Scientist: The target is the EIIB domain of the N-acetylmuramic acid-specific PTS component EIIBC from Photorhabdus laumondii subsp. laumondii.

Its sequence: MAKINQSVIAQILKAIGNANNVAQCGNCMTRLRLTLRDSTQVDKVALKQIPNVLGIIESDDQFQIVLGPGKAQAAAEIMNELLNSSTPT

The starting antibody Fv: VH: EVQLVQSGAEVKKPGESLKISCKGSGYTFTNYFIGWVRQMPGKGLEWMGIIYPEASVTRYSPSFQGQVTISADKSITTAYLQWSSLKASDTAMYYCARYGEDEEEKGIVLWGQGTLVTVSS VL: DIVMTQTPLSSPVTLGQPASISCRSSQSLVDGDGYTHLSWLQQRPGQPPRLLIYEASKRASGVPDRFSGSGAGTDFTLKISRVEAEDVGVYYCMQLDTLPYTFGGGTKVEIK

This is the structural model for those sequences.
Amino acid sequence: MAKINQSVIAQILKAIGNANNVAQCGNCMTRLRLTLRDSTQVDKVALKQIPNVLGIIESDDQFQIVLGPGKAQAAAEIMNELLNSSTPT
Amino acid sequence: EVQLVQSGAEVKKPGESLKISCKGSGYTFTNYFIGWVRQMPGKGLEWMGIIYPEASVTRYSPSFQGQVTISADKSITTAYLQWSSLKASDTAMYYCARYGEDEEEKGIVLWGQGTLVTVSS
Amino acid sequence: DIVMTQTPLSSPVTLGQPASISCRSSQSLVDGDGYTHLSWLQQRPGQPPRLLIYEASKRASGVPDRFSGSGAGTDFTLKISRVEAEDVGVYYCMQLDTLPYTFGGGTKVEIK
């Protein structure tokens, strides 16, 4: 069983179309919240195979991932670190 | 006031079905995970499983997979634990609990009062 | 599954004296952001459990400062600096790092 760590969040990022497909990443209390540029790039089968992904919630331009109690903030912080490291510095 | 109120004690016979409830009030029910915990008489706590009502996502402890069903009804802010066929070994206290989230104390912060289930001939 | 091992099983203590409870996990309880997903619960006789300590060392609201938690990684301790009569009960550690969540076997604190 994998922890919420950089490796797990990197797997999520790949499943949602990599960094160039992510316009914004944040969280609410219980969910990782993603604004995606192109929702057709999401591989939901791959995403659901990641053990830490308990569920997916889609609305208009929001893609949300349920990771378990108390995990949303840590996941968002790690995702943003990965997104920042994917841009030119 | 934020609380979880469980249904009352049950006395049942082996083979009967049962569905016990846990009603959350005073908070946004769909924003939180609800778990169920068993405590057999004189024994410790056992984690049974968890539900995220907004997405109807459930996960069970391997010891309880296939033995019980955890569900929720968002419209009445209520979580459920149910058996299709009770056994005498199901005699225990059952607690529901709400987990804390990122802006709160992390852990199981809120507990129901418990539902005693007694299964005997 | 993460196995949580508590010792001792029973801790008889003279009123006003300290008590110390140990919890060991079979693997690290720290996630990628450095948080330790270890909680301590108190269950007084005839009552539901209540949260005492979260994130290994943080006291929950309303918990007296005589309760303290410490530890990291796999080894954790709950201390009661001066045991009072209302501290009688069973104490559980619980990991919330990895599903399925698991409890320690419990430690009964009683007045001798």

Where do they meet?

Colleague: The heavy chain covers the target's Met29 to Arg31 loop, strand residues Leu54, Ile57 and Val66, and Pro69. The light chain reaches the N-terminus around Lys3 and the helix bearing Lys71 and Ala74. All structures and outcomes here are computed, not measured. Numbering is sequential within each chain, and residues without a chain label are the target's.

Scientist: If we introduce heavy-chain V57N + light-chain G32N + light-chain D97Q, should we expect improvement?

Colleague: No, expect no meaningful change, so the start remains our template, the best design so far. The pose shifts. Light-chain Asn32 trades a backbone hydrogen bond with Ile4 for bonds to Gln73 and Glu77, while light-chain Gln97 loses the Lys3 salt bridge. Heavy-chain position 57 still rests against Leu54. Gains and losses may cancel.

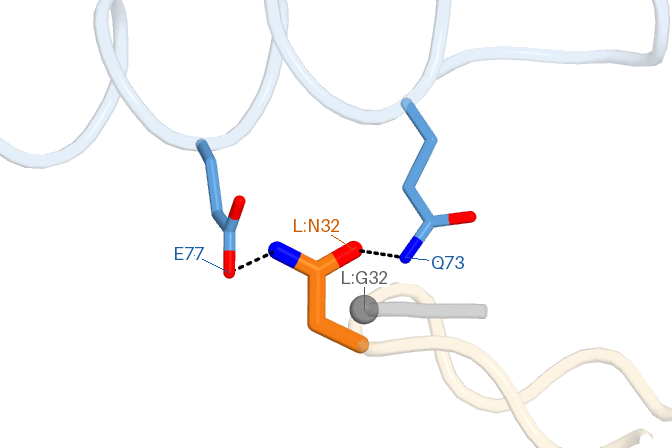
Light-chain G32N, old residue gray and new orange, with target Gln73 and Glu77 in blue and the old binder overlaid on the new pose. Only one of the repeated predictions is pictured each time, with dashes for its possible hydrogen bonds; the text goes by what most predictions agree on, which may be fewer bonds.

Scientist: How's binding affected by heavy-chain E101Q + light-chain S28Q?

Colleague: It isn't, really, in the prediction. Heavy-chain Gln101 keeps Met29 and Thr30 but gives up Pro69 and the hydrogen bond to Gly70, suggesting those contacts are dispensable. Light-chain position 28 holds Lys3 through its backbone, which either residue can supply.

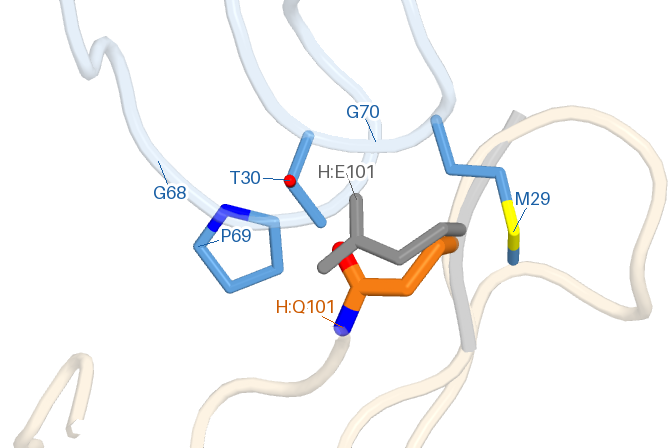
Heavy-chain E101Q with target Met29, Thr30, Pro69 and Gly70.

Scientist: Following heavy-chain I50V + K106T, how does the design compare with the template?

Colleague: It is predicted to bind far worse. In the template, heavy-chain Ile50 lies against Pro69, while heavy-chain Lys106 only grazes Gly70. The shorter valine might leave a gap beside the proline, but the new pose is too uncertain to interpret, and either mutation could be responsible.

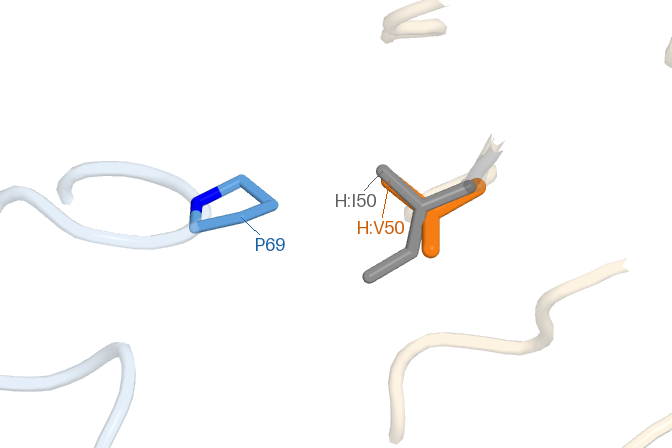
Heavy-chain I50V with target Pro69, the old binder overlaid on the new pose.

Scientist: Which way does heavy-chain A55L + heavy-chain E101G + light-chain L99M shift affinity?

Colleague: Upward; predicted affinity rises sharply, and this becomes the template. In CDR-H2, alanine reaches only Ile57, whereas leucine also covers Gly55 and Val66. In CDR-L3, methionine settles against Met1 and Pro69, where leucine makes little contact. Glycine sheds most of the CDR-H3 glutamate's contacts, while heavy-chain Thr30 and Asn31 gain hydrogen bonds to the target's Arg31 loop. Fuller hydrophobic burial plausibly helps, though no mutation can take sole credit.

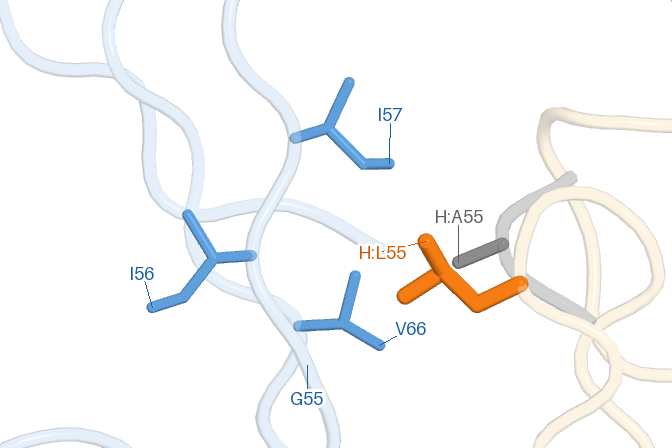
Heavy-chain A55L with target Gly55, Ile56, Ile57 and Val66.

Scientist: Should we expect heavy-chain N31D + light-chain L29V to improve it?

Colleague: No, expect little change. Heavy-chain Asp31 turns a hydrogen bond with Arg31 into a salt bridge, and light-chain position 29 still only brushes Lys3. CDR-H2 loses packing against Leu54 and Arg31, perhaps offsetting the charge pair.

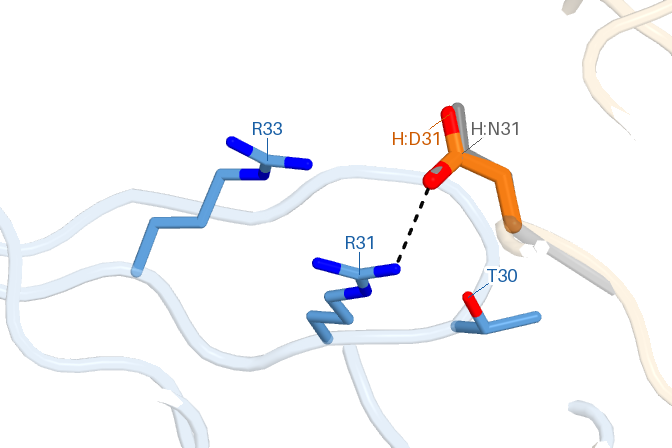
Heavy-chain N31D with target Thr30, Arg31 and Arg33.

Scientist: How's binding affected by heavy-chain N31D + light-chain D33A?

Colleague: Positively, by a slight predicted margin, and both enter the template. The Arg31 salt bridge forms again. Light-chain Ala33 keeps the contacts with Ala74 and Ile78 without placing a negative charge beside Glu77. Since the previous design has that bridge without a gain, relieving repulsion seems the likelier explanation.

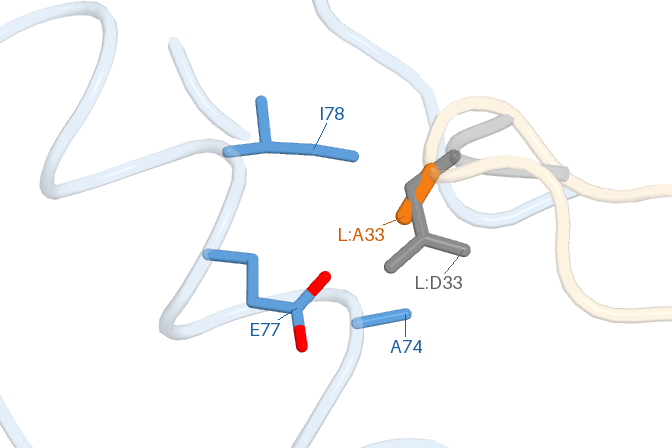
Light-chain D33A with target Ala74, Glu77 and Ile78.

Scientist: After heavy-chain Y52F + light-chain L96I, how does binding compare?

Colleague: It is modelled as comparable. Heavy-chain Phe52 loses the hydroxyl's bonds to Thr30 and Arg31, but its ring stays against Thr30 and Val66, so the ring may matter more. Light-chain position 96 keeps its backbone bond to Lys71.

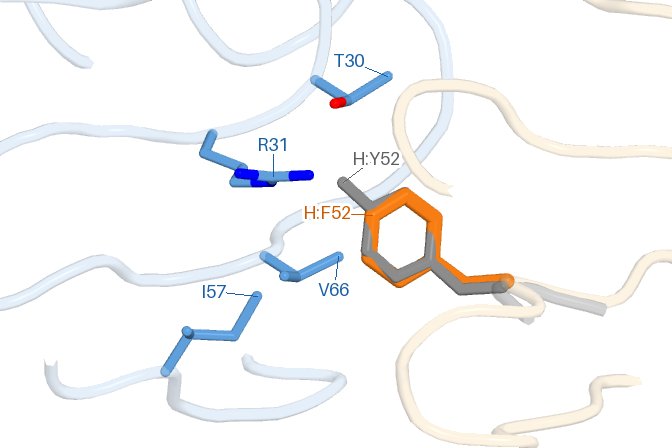
Heavy-chain Y52F with target Thr30, Arg31 and Val66.

Scientist: Predict how heavy-chain E103M + E104I shifts affinity.

Colleague: In neither direction; expect it unchanged. Both CDR-H3 positions merely skim Met29 before and after, so the hydrophobic replacements probably bury little.

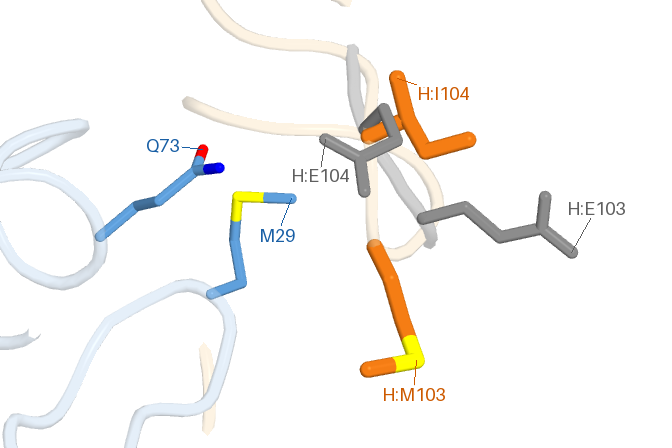
Heavy-chain E103M + E104I with target Met29 and Gln73.

Scientist: If we introduce heavy-chain Y52K + light-chain D31I, should the binder improve?

Colleague: No, expect a decline. Lysine gives up the ring's packing and puts a positive charge near Arg31, which swaps its salt-bridge partner from heavy-chain Asp31 to heavy-chain Glu54. Light-chain Ile31 gains packing against Ile4, Lys71 and Ala74. Ring loss and repulsion are plausible causes, though the isoleucine could contribute.

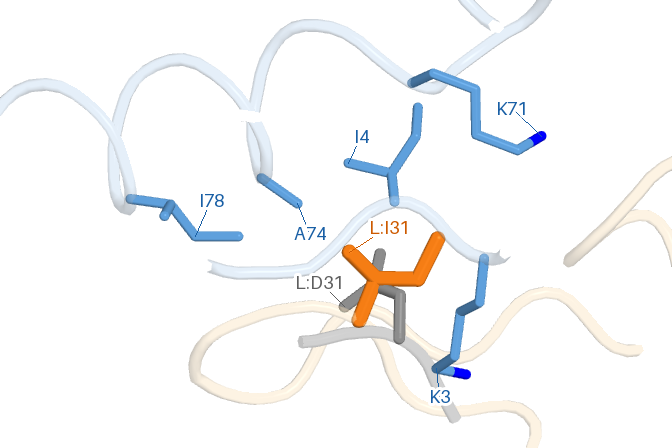
Light-chain D31I with target Ile4, Lys71 and Ala74.

Scientist: How's binding affected by light-chain L29W + A33R?

Colleague: Negatively, though the predicted drop is slight. Tryptophan presses closer to Lys3, and arginine adds salt bridges to Glu77 and Glu81. However, light-chain Ser28 loses its bond to Lys3, and CDR-H2 loses packing on Leu54. The added bulk may unsettle the fit.

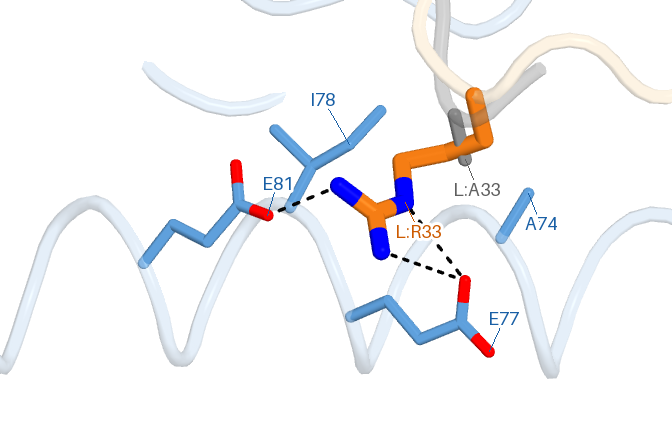
Light-chain A33R with target Ala74, Glu77, Ile78 and Glu81.

Scientist: Following heavy-chain D102E + light-chain V30L + light-chain H37D, how does it compare with the template?

Colleague: It is expected to bind comparably. Heavy-chain position 102, previously without a stable partner, hydrogen-bonds to the backbone of Met29 and Lys71 through Gln73. Light-chain Asp37 gains a Lys71 salt bridge, and light-chain position 30 keeps its backbone bond to Lys3. Heavy-chain contacts lost elsewhere, at Met29, Arg31 and Val66, may offset the additions.

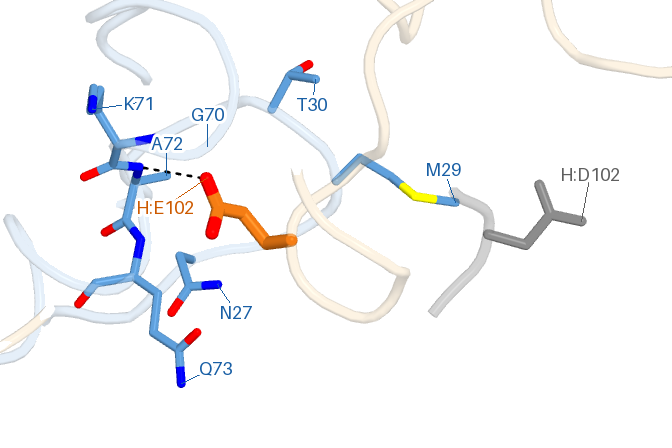
Heavy-chain D102E with target Met29 and Gly70 through Gln73, the old binder overlaid on the new pose.

Scientist: Which way does heavy-chain Y99F + light-chain T98V move affinity?

Colleague: Neither, by prediction. Either ring rests on Pro69, so the hydroxyl seems unnecessary. Light-chain position 98 goes from grazing Met1 to lying against Lys3, while light-chain Met99 loses its packing on Pro69.

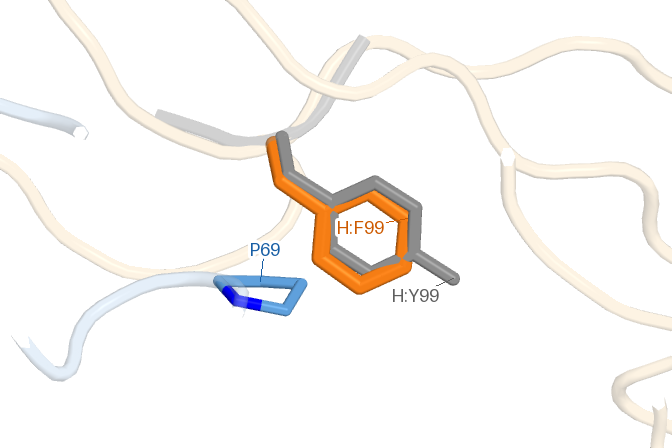
Heavy-chain Y99F with target Pro69.

Scientist: Should heavy-chain E105L + light-chain D31Y improve the binder?

Colleague: No, expect a decline. Heavy-chain position 105 loses only a glancing contact with Met29. Light-chain Tyr31 adds packing against Lys3, Ile4 and Lys71 and hydrogen bonds to Ile4 and Asn52, but other light-chain packing on Ile78 and Lys3 disappears, as does heavy-chain Lys106's bond to Gln73. Both designs with larger, less polar residues at light-chain 31 fare worse, though neither changes that position alone.

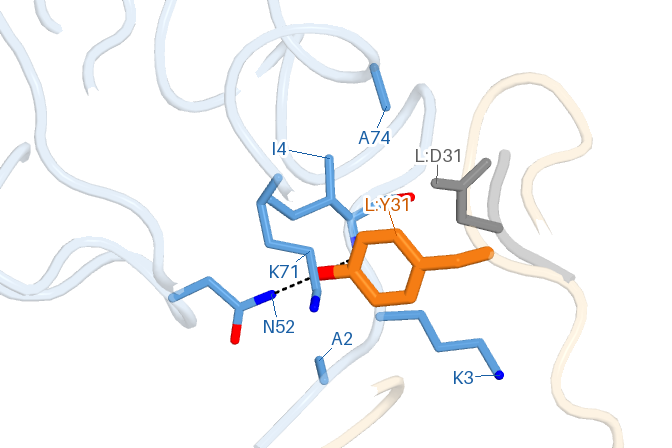
Light-chain D31Y with target Lys3, Ile4, Asn52 and Lys71.

Scientist: How's binding affected by light-chain H37N + T98V?

Colleague: Positively; a slight gain is predicted, and both join the template. Valine again meets Lys3, plausibly along its hydrocarbon stem. Asparagine, like the histidine it replaces, hardly reaches Lys71. The same valine brings no gain alongside heavy-chain Y99F, so the contacts don't fully explain this result.

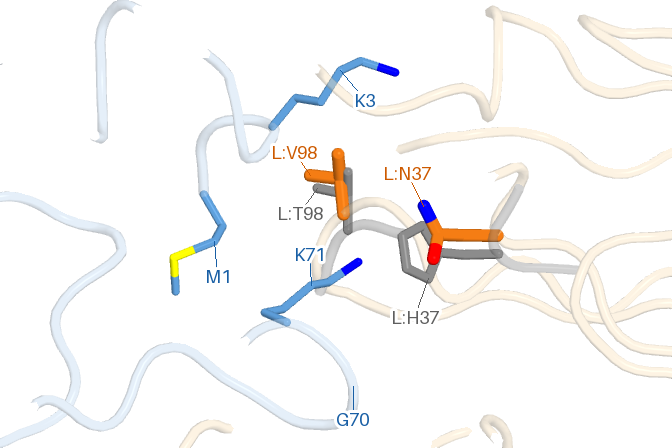
Light-chain H37N + T98V with target Met1, Lys3, Gly70 and Lys71.

Scientist: After heavy-chain F33Y + R59M, how does binding compare?

Colleague: It is computed to be similar. Tyrosine keeps most of phenylalanine's packing, losing Leu54 but adding a hydrogen bond to the Gly68 backbone. Methionine retains Leu54 and loses Met1. It looks like an even trade.

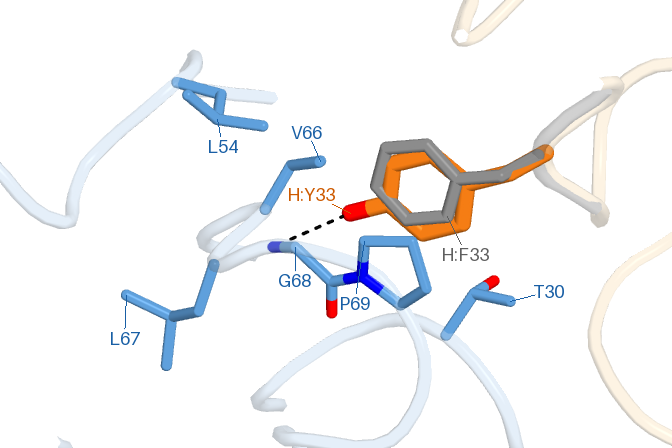
Heavy-chain F33Y with target Thr30, Leu54, Val66, Gly68 and Pro69.

Scientist: Predict how heavy-chain E54D + light-chain G32H shifts affinity.

Colleague: Downward; expect a drop. Histidine meets Asn5, Gln6 and Ile78 but forfeits glycine's backbone bond with Ile4. Heavy-chain Asp54 gains a salt bridge to Arg31, while heavy-chain Thr30 and Asp31 lose their bonds to it and heavy-chain Leu55 leaves Val66. The design with light-chain G32N loses the Ile4 bond without declining, so that loss alone may not explain it.

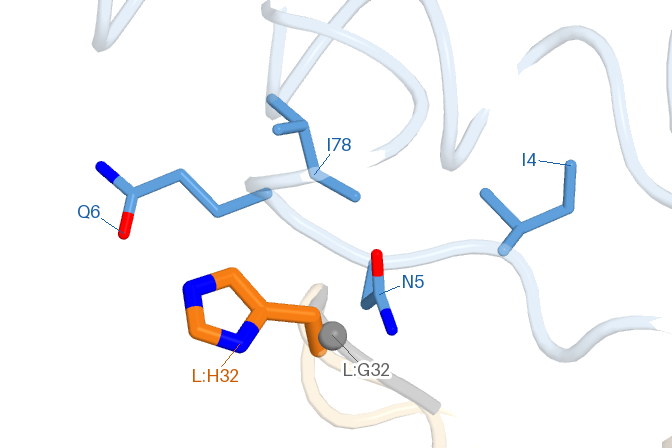
Light-chain G32H with target Ile4, Asn5, Gln6 and Ile78.

Scientist: Which design is best overall?

Colleague: The one carrying heavy-chain N31D + A55L + E101G and light-chain D33A + H37N + T98V + L99M. It is predicted to bind far better than the start, with a confidently modelled interface.

Its sequence: VH: EVQLVQSGAEVKKPGESLKISCKGSGYTFTDYFIGWVRQMPGKGLEWMGIIYPELSVTRYSPSFQGQVTISADKSITTAYLQWSSLKASDTAMYYCARYGGDEEEKGIVLWGQGTLVTVSS VL: DIVMTQTPLSSPVTLGQPASISCRSSQSLVDGAGYTNLSWLQQRPGQPPRLLIYEASKRASGVPDRFSGSGAGTDFTLKISRVEAEDVGVYYCMQLDVMPYTFGGGTKVEIK

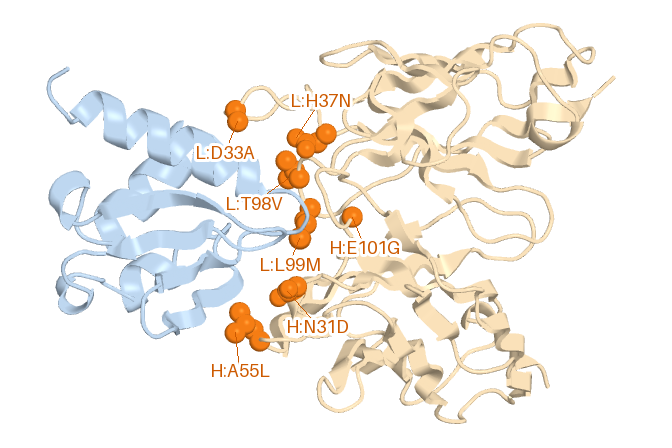
The final complex, target pale blue and binder pale orange, with side chains that differ from the start as orange spheres.

Scientist: What does this target want from a binder?

Colleague: The predictions favor a hydrophobic center. Pro69 is surrounded by heavy-chain Phe33, Ile50 and Tyr99 and light-chain Met99 and Tyr101, while heavy-chain Leu55 covers Ile57 and Val66. The largest gain combines that leucine and methionine with glycine at heavy-chain 101. Heavy-chain positions 33, 52 and 99 appear to accept either phenylalanine or tyrosine.

Around that center, they favor heavy-chain Asp31 facing Arg31, a small neutral residue at light-chain 33 beside Glu77, and light-chain Asp97 and Val98 against Lys3. The CDR-L1 backbone holds Lys3 and Ile4.

They argue against lysine at heavy-chain 52, added bulk at light-chain 31 to 33, and shortening heavy-chain Ile50 while replacing heavy-chain Lys106, although each warning rests on combined mutations. Extra salt bridges or hydrogen bonds often bring no predicted benefit when existing contacts are lost elsewhere.